Client: My target is RNA polymerase sigma-70 factor (Family 1) from Parabacteroides: MKNGAIISKDLINQLASGDQKAFRSFFDKAYPLIYRFTHYILPHQEDCREVVSEVFYKVWEQREKLPLINDLKAWLYIITRNEAYHYWKQKEKNHTFSINDLPIELAVDPAANDAGIIEEEMVGVYNQAISELPDRCKLIYLMVREEHLSYKEIAEILSISTGTVEQQMHIAIQKIIAIVRKSYPALGVNK
My starting minibinder is: MEFPEDLASMSVQEFEEAMAEFRREFRERGRRSGGSSPEEVEFRFEDYFLEQLAERIRERRRRR

This is the structural model for those sequences.
């Protein structure tokens, strides 16, 4: 999407016309991104599968307007956020809830059979540091690093200011570096 | 100078030496080119380092 038109305009136009092969191609391209984002928000795989299925159902249902969407990537993340929020709210019934209250869990899987002693240790320290972040800055950090979203896009998706996104990103980086620096002092003392 | 490319084969000592050198060069270039405060230069280094580390982790997952 953002980095080289993974989902082309032609594919979106074909999807909008009801082409089922186009929907399958869209599904294959978008599924990893939607699942990954859902999993940041909902820790249980069964819940993720339910939400992801609902997201793709809504994409198909609204297929005719997809060509008119200016930023399809942001739209997909917003739909996913909304479905994850509604799913969580329905499970809790009568729960008053904001995006800041969602359980956010890092889905990190260090590679097995890693080569290189320093790389293996650093990956472990890095993943641990991310897991220790407060939920909102963890989500924002992952949206930048793994989803390659701009601060403006994140602000839109999460319904917060770009200043808040910047602040949360600074906090995340500072906290991660502080932890990594304990094992690797060459990164220095932050001033 | 660039982020160390052969991270997987480095010892801890080799990594520490390479990063100390890289950080010094990064700070010097930031001073000359940016008009940025020392704090901003340090943040850019930290951001860049973590982005490179995240990319290496993604590359490892693709190989698996």
């Amino acid at each position: 999407m953002k980095n080289g038109a993974i989902i082309s305009k032609d594919l979106i136009n074909q999807l909008a016309s009801g082409d089922q092969k186009a929907f399958r191609s869209f599904f294959d391209k978008a599924y990893p991104l939607i699942y990954r984002f859902t999993h940041y928000i909902l820790p249980h795989q069964e819940d993720c599968r339910e939400v992801v299925s609902e997201v793709f159902y809504k994409v198909w249902e609204q297929r005719e307007k997809l060509p008119l969407i200016n930023d399809l990537k942001a739209w997909l993340y917003i739909i996913t956020r909304n479905e994850a929020y509604h799913y969580w709210k329905q499970k809790e019934k009568n729960h008053t809830f904001s995006i800041n209250d969602l359980p956010i869990e890092l889905a990190v899987d260090p590679a097995a059979n890693d080569a290189g002693i320093i790389e293996e240790e650093m990956v472990g320290v890095y993943n641990q540091a991310i897991s220790e972040l407060p939920d909102r800055c963890k989500l924002i950090y992952l949206m930048v690093r793994e989803e390659h979203l701009s601060y403006k896009e994140i602000a839109e998706i999460l319904s917060i200011s770009t200043g808040t996104v910047e602040q949360q990103m600074h906090i995340a980086i500072q906290k991660i570096i502080a932890i990594v620096r304990k094992s690797y002092p060459a990164l220095g003392v932050n001033k | 100078m660039e982020f160390p490319e052969d991270l997987a084969s480095m010892s801890v000592q080799e990594f520490e030496e390479a990063m100390a050198e890289f950080r010094r060069e990064f700070r010097e270039r930031g001073r000359r080119s940016g008009g940025s405060s020392p704090e901003e230069v340090e943040f850019r280094f930290e951001d860049y380092f973590l982005e490179q580390l995240a990319e290496r982790i993604r590359e490892r997952r693709r190989r698996r």

Consultant: All the structures and binding outcomes we discuss are computed, not measured.

Client: Is L50→W + A54→W expected to increase the binder's affinity?

Consultant: No, a large decrease is expected. Binder L50, in helix 2, nestles among target Y126, I173, I176 and I177, and A54 lies against target R145. The tryptophans may not fit, though no reliable complex emerges to show this.

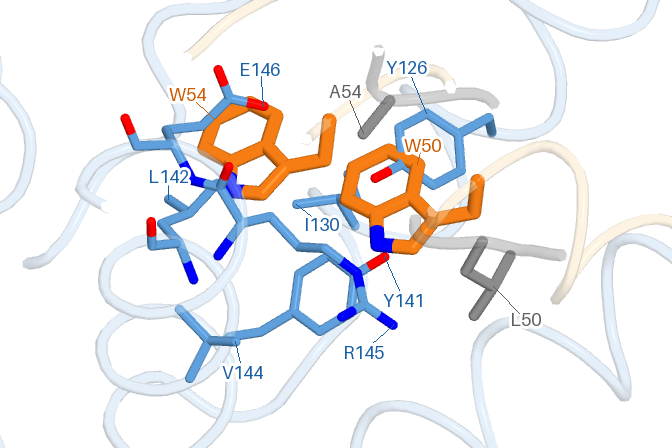
L50→W + A54→W overlaid on the earlier pose near target Y126 and R145, with old side chains gray, new ones orange and target residues blue. These views use one predicted model apiece and draw its polar contacts as dashes; the discussion ignores those that don't recur across predictions.

Client: Is the binder worse after E39→Y + E42→L than the running best, still my starting design?

Consultant: Yes, it is predicted to bind far worse, with no dependable placement. In helix 2, E39 has no lasting target contact and E42 only grazes target N190, so their contacts don't explain it.

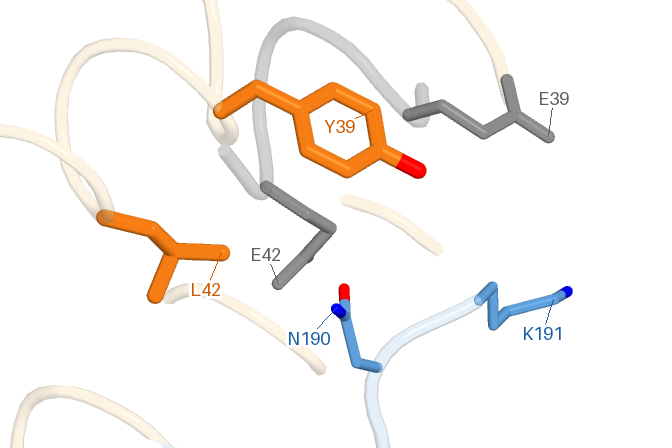
E39→Y + E42→L overlaid on the earlier pose near target N190 and K191.

Client: Would ordering E51→Q + L53→Y + R60→N give me a better binder?

Consultant: No, a far worse one is predicted, and its docking is uncertain. These helix 2 edits remove salt bridges from E51 to target R145 and from R60 to target E119, and enlarge L53 against target M122 and Y126. Their effects can't be separated.

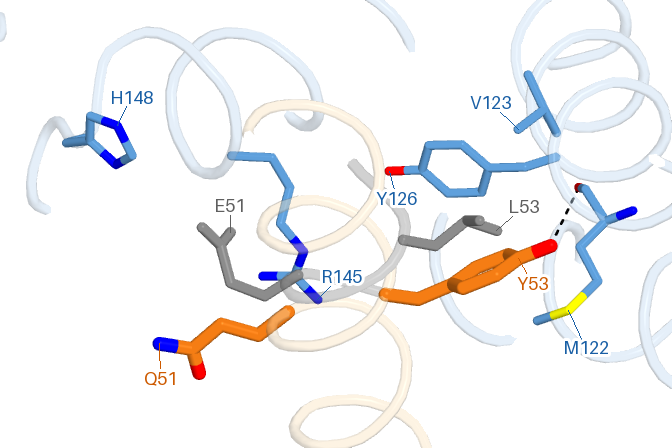
L53→Y + E51→Q near target M122, Y126 and R145.

Client: After D47→F, how well does it bind?

Consultant: Probably far less well, with no convincing complex predicted. D47, in helix 2, touches target I173 and holds target R145 through a salt bridge and a backbone hydrogen bond. Phenylalanine is bulky and cannot pair charges.

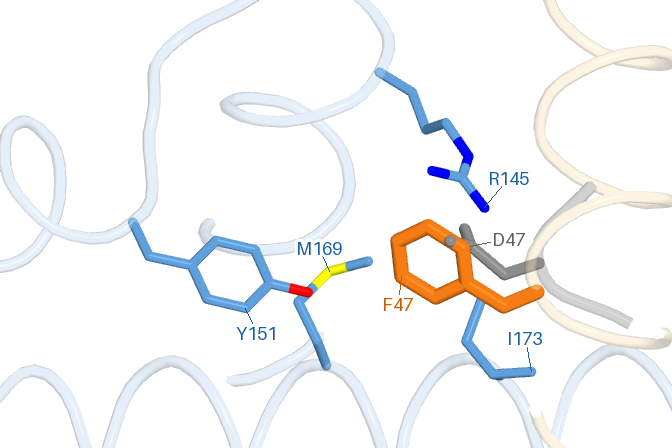
D47→F near target R145 and I173.

Client: Is S36→E expected to raise affinity?

Consultant: Yes, an increase is expected, making this the running best. Neither residue at this loop position keeps a target contact. Binder F49 gains target V180 while F15 loses target I118 and Y184, leaving the cause unclear.

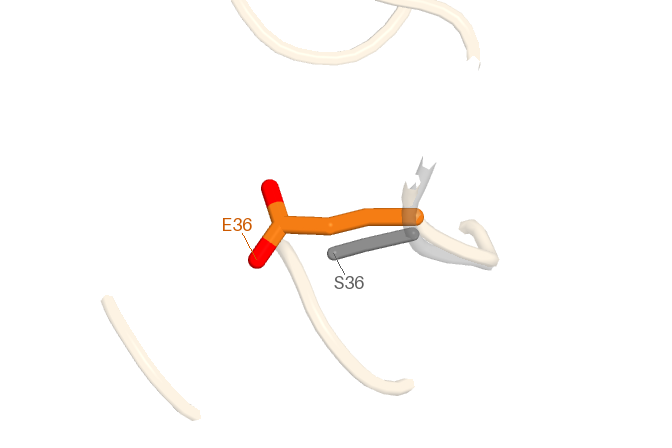
S36→E, with the old binder overlaid on the new pose and no target residue close enough to draw.

Client: Is it a worse binder after D47→E + A54→S?

Consultant: Yes, it is predicted to bind worse. The binder shifts, and E47 keeps target I173 but loses both bonds to target R145, which S54 now touches. This step cannot apportion the blame.

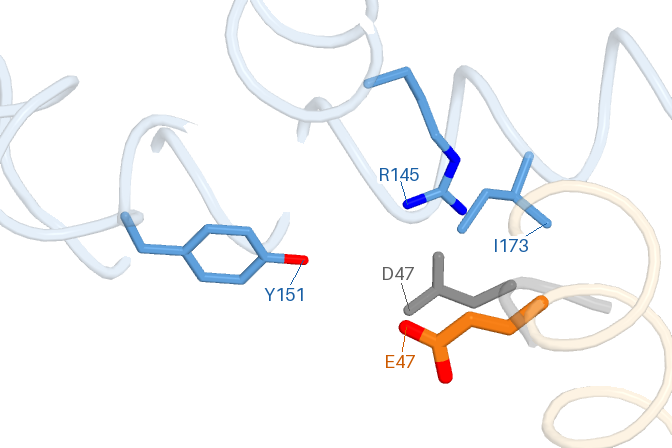
D47→E near target R145, Y151 and I173.

Client: Would ordering D47→E alone give me a better binder?

Consultant: No, a worse one is predicted. E47 keeps the backbone hydrogen bond to target R145 but loses the salt bridge. The charge is unchanged, so the extra carbon probably misplaces the carboxylate.

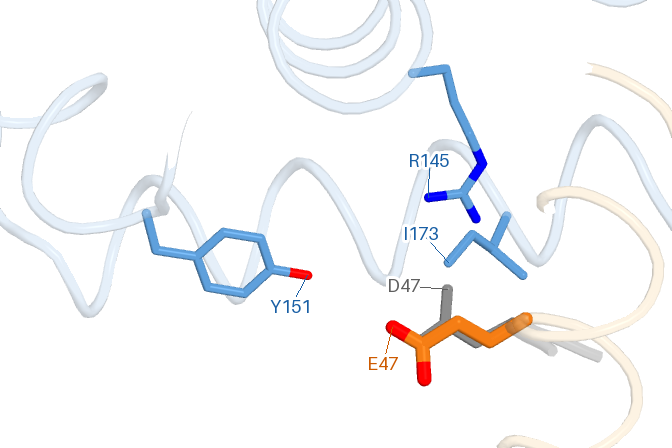
D47→E beside target R145 and I173.

Client: After V12→E + M19→S, how well does it bind?

Consultant: Probably less well. Both sit in helix 1. The binder shifts, with position 12 trading target E120 for I118, while neither M19 nor S19 holds a steady contact.

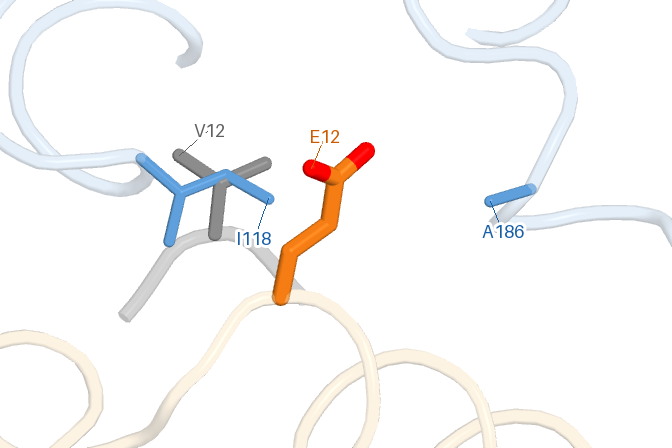
V12→E near target I118 and A186, with the old binder overlaid on the new pose.

Client: Is V12→E alone expected to increase affinity?

Consultant: No, a decrease is expected. V12 rests against target E120, whereas E12 merely brushes target I118. In this setting, glutamate seems to give up packing without finding a polar partner.

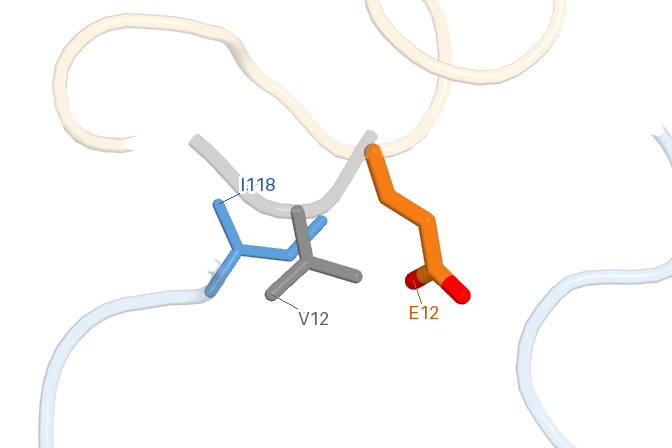
V12→E near target I118, with the old binder overlaid on the new pose.

Client: Is it worse than the running best after R58→Y + R64→Y?

Consultant: Yes, weaker binding is predicted. R58, in helix 2, loses a salt bridge to target E146 and a hydrogen bond to the backbone of target R145. Terminal R64 loses its bridge to target E119. The tyrosines hardly reach the target, suggesting these acidic patches prefer positive partners.

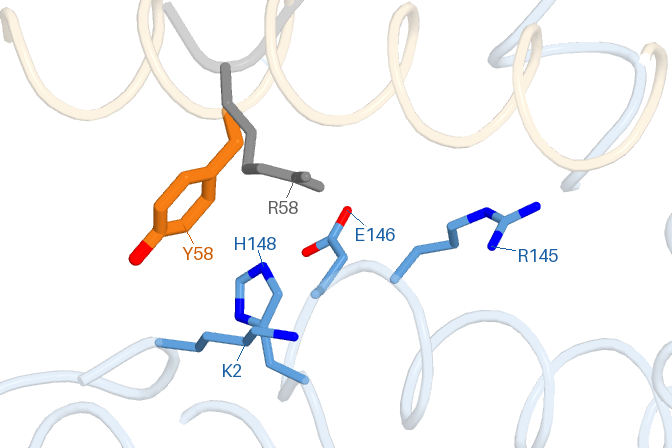
R58→Y near target R145, E146 and H148.

Client: Would ordering A20→M + L53→A get me a better binder?

Consultant: No, a far worse one is predicted, without a trustworthy pose. A20, in helix 1, has no steady contact, while L53 covers target M122 and Y126. Losing that hydrophobic cover is the likelier cause, though it isn't isolated.

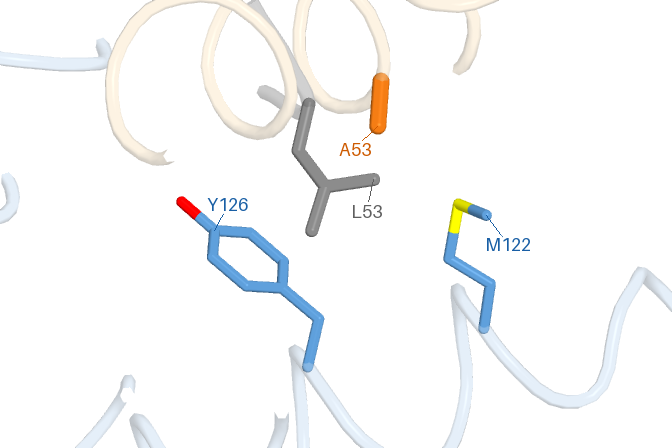
L53→A overlaid on the earlier pose near target M122 and Y126.

Client: After V12→E + D47→E + A54→S, how well does it bind?

Consultant: Probably far less well. E47 again lacks the salt bridge to target R145, E12 moves to target I118, and S54 touches that same arginine. The two individually unfavorable glutamate edits may compound.

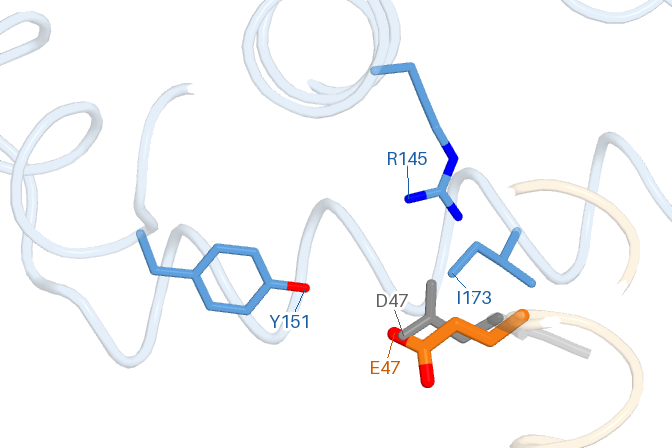
D47→E with target R145, Y151 and I173.

Client: Is A54→S by itself expected to increase affinity?

Consultant: No, little change is expected, so alanine stays. It skims target Y126 and E146, while serine sits closer against target Y126 and R145. Either small side chain appears to fit.

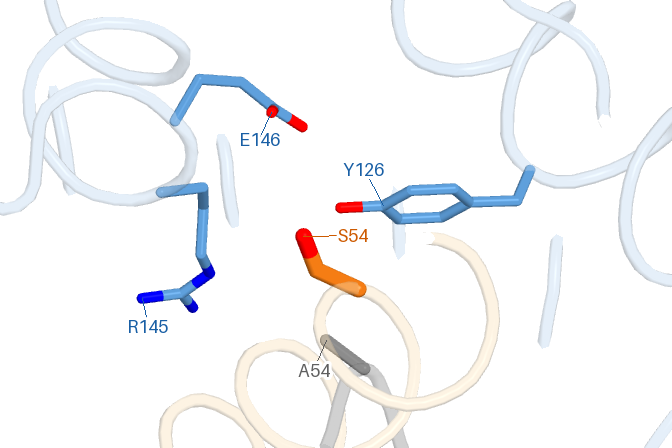
A54→S near target Y126, R145 and E146.

Client: Is the binder worse after F15→Y?

Consultant: Yes, it is predicted to bind worse. In helix 1, Y15 keeps target M122 and adds target I118 and Y184, so its contacts don't explain the loss. Perhaps the hydroxyl is costly in these greasy surroundings.

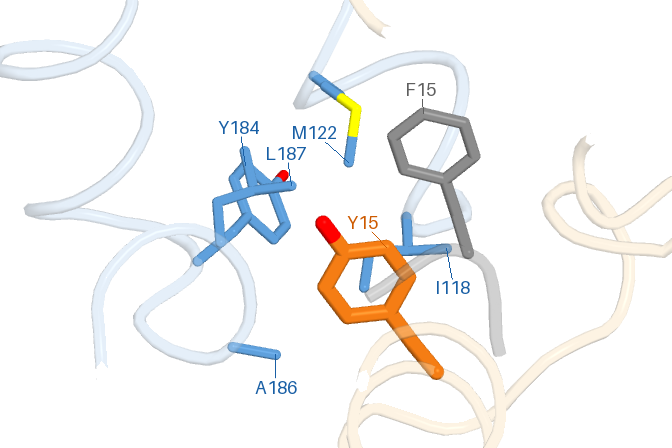
F15→Y near target I118, M122 and Y184, with the old binder overlaid on the new pose.

Client: Would ordering D47→T give me a better binder?

Consultant: No, a far worse one is predicted. T47 retains the backbone hydrogen bond to target R145 and contact with target I173, but the salt bridge goes and the binder shifts. The position seems to need both aspartate's charge and its length.

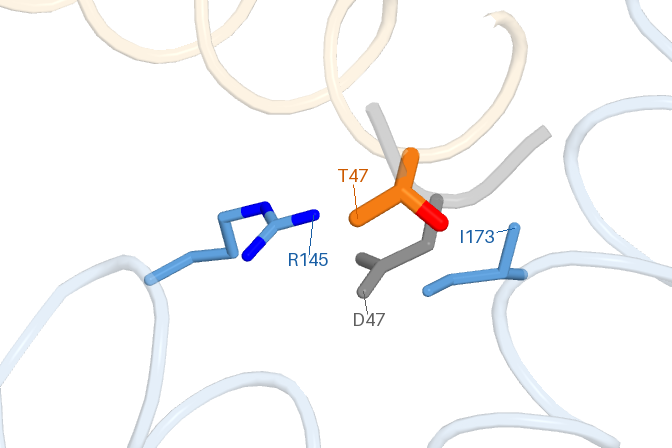
D47→T near target R145 and I173.

Client: After V12→E + E16→L + E51→A, how well does it bind?

Consultant: Probably better, and all three join S36→E in the running best. In helix 1, L16 keeps target Y184 and reaches the hydrophobic M122 and L187. E12 now hydrogen-bonds to target Y184 and the M122 backbone, despite the like charge of target E120 nearby. A51 still touches target R145, without a salt bridge. Since V12→E alone is unfavorable, its effect may depend on its neighbors, but no single edit can take credit.

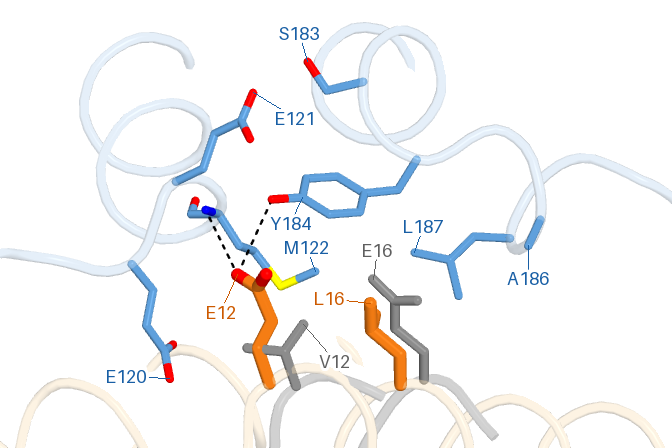
V12→E + E16→L near target E120, M122, Y184 and L187.

Client: Is A20→V + R29→E expected to increase affinity?

Consultant: Yes, an increase is expected, and both helix 1 edits are kept. V20 reaches target A186, which A20 does not, and binder L16 and R23 engage it too. Position 29 has no steady contact either way. Extended hydrophobic packing is plausible, but the edits aren't separated.

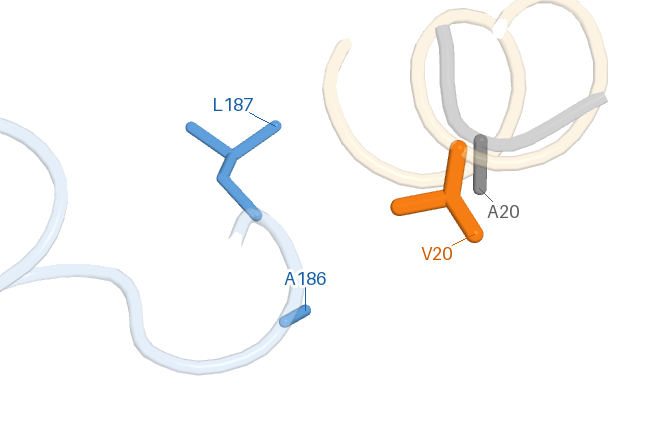
A20→V near target A186 and L187.

Client: Which design is best overall?

Consultant: The one with V12→E + E16→L + A20→V + R29→E + S36→E + E51→A, predicted to bind far better than the start: MEFPEDLASMSEQEFLEAMVEFRREFREEGRRSGGESPEEVEFRFEDYFLAQLAERIRERRRRR

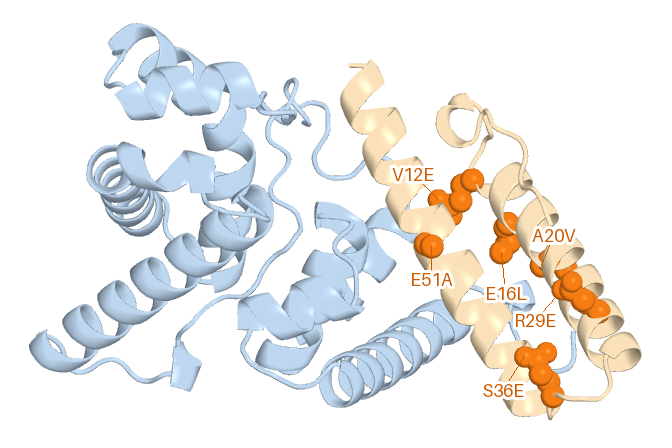
The final complex, target pale blue and binder pale orange, with side chains that differ from the start as orange spheres.

Client: What does this target want from a binder?

Consultant: The predictions favor a hydrophobic center with charged edges. In binder helix 2, F49, L50, L53 and I57 cover the surface formed by target M122, Y126, I173 and I177. Helix 1 suits nonpolar F15, L16 and V20 against target M122, Y184, A186 and L187, where E12 can add hydrogen bonds in the right setting.

At the edges, they favor aspartate at binder 47 for target R145, a small residue at 54, and arginines at 58 and 60 facing target E146 and E120. Binder E42 and E46 pair with target R181, while the salt bridge from position 51 appears dispensable.

They argue against replacing D47, even with glutamate, and against tyrosine at 15. Less certainly, since these edits come in combinations, they disfavor tryptophans at 50 and 54, resizing L53, and trading the arginines at 58 and 64 for tyrosines.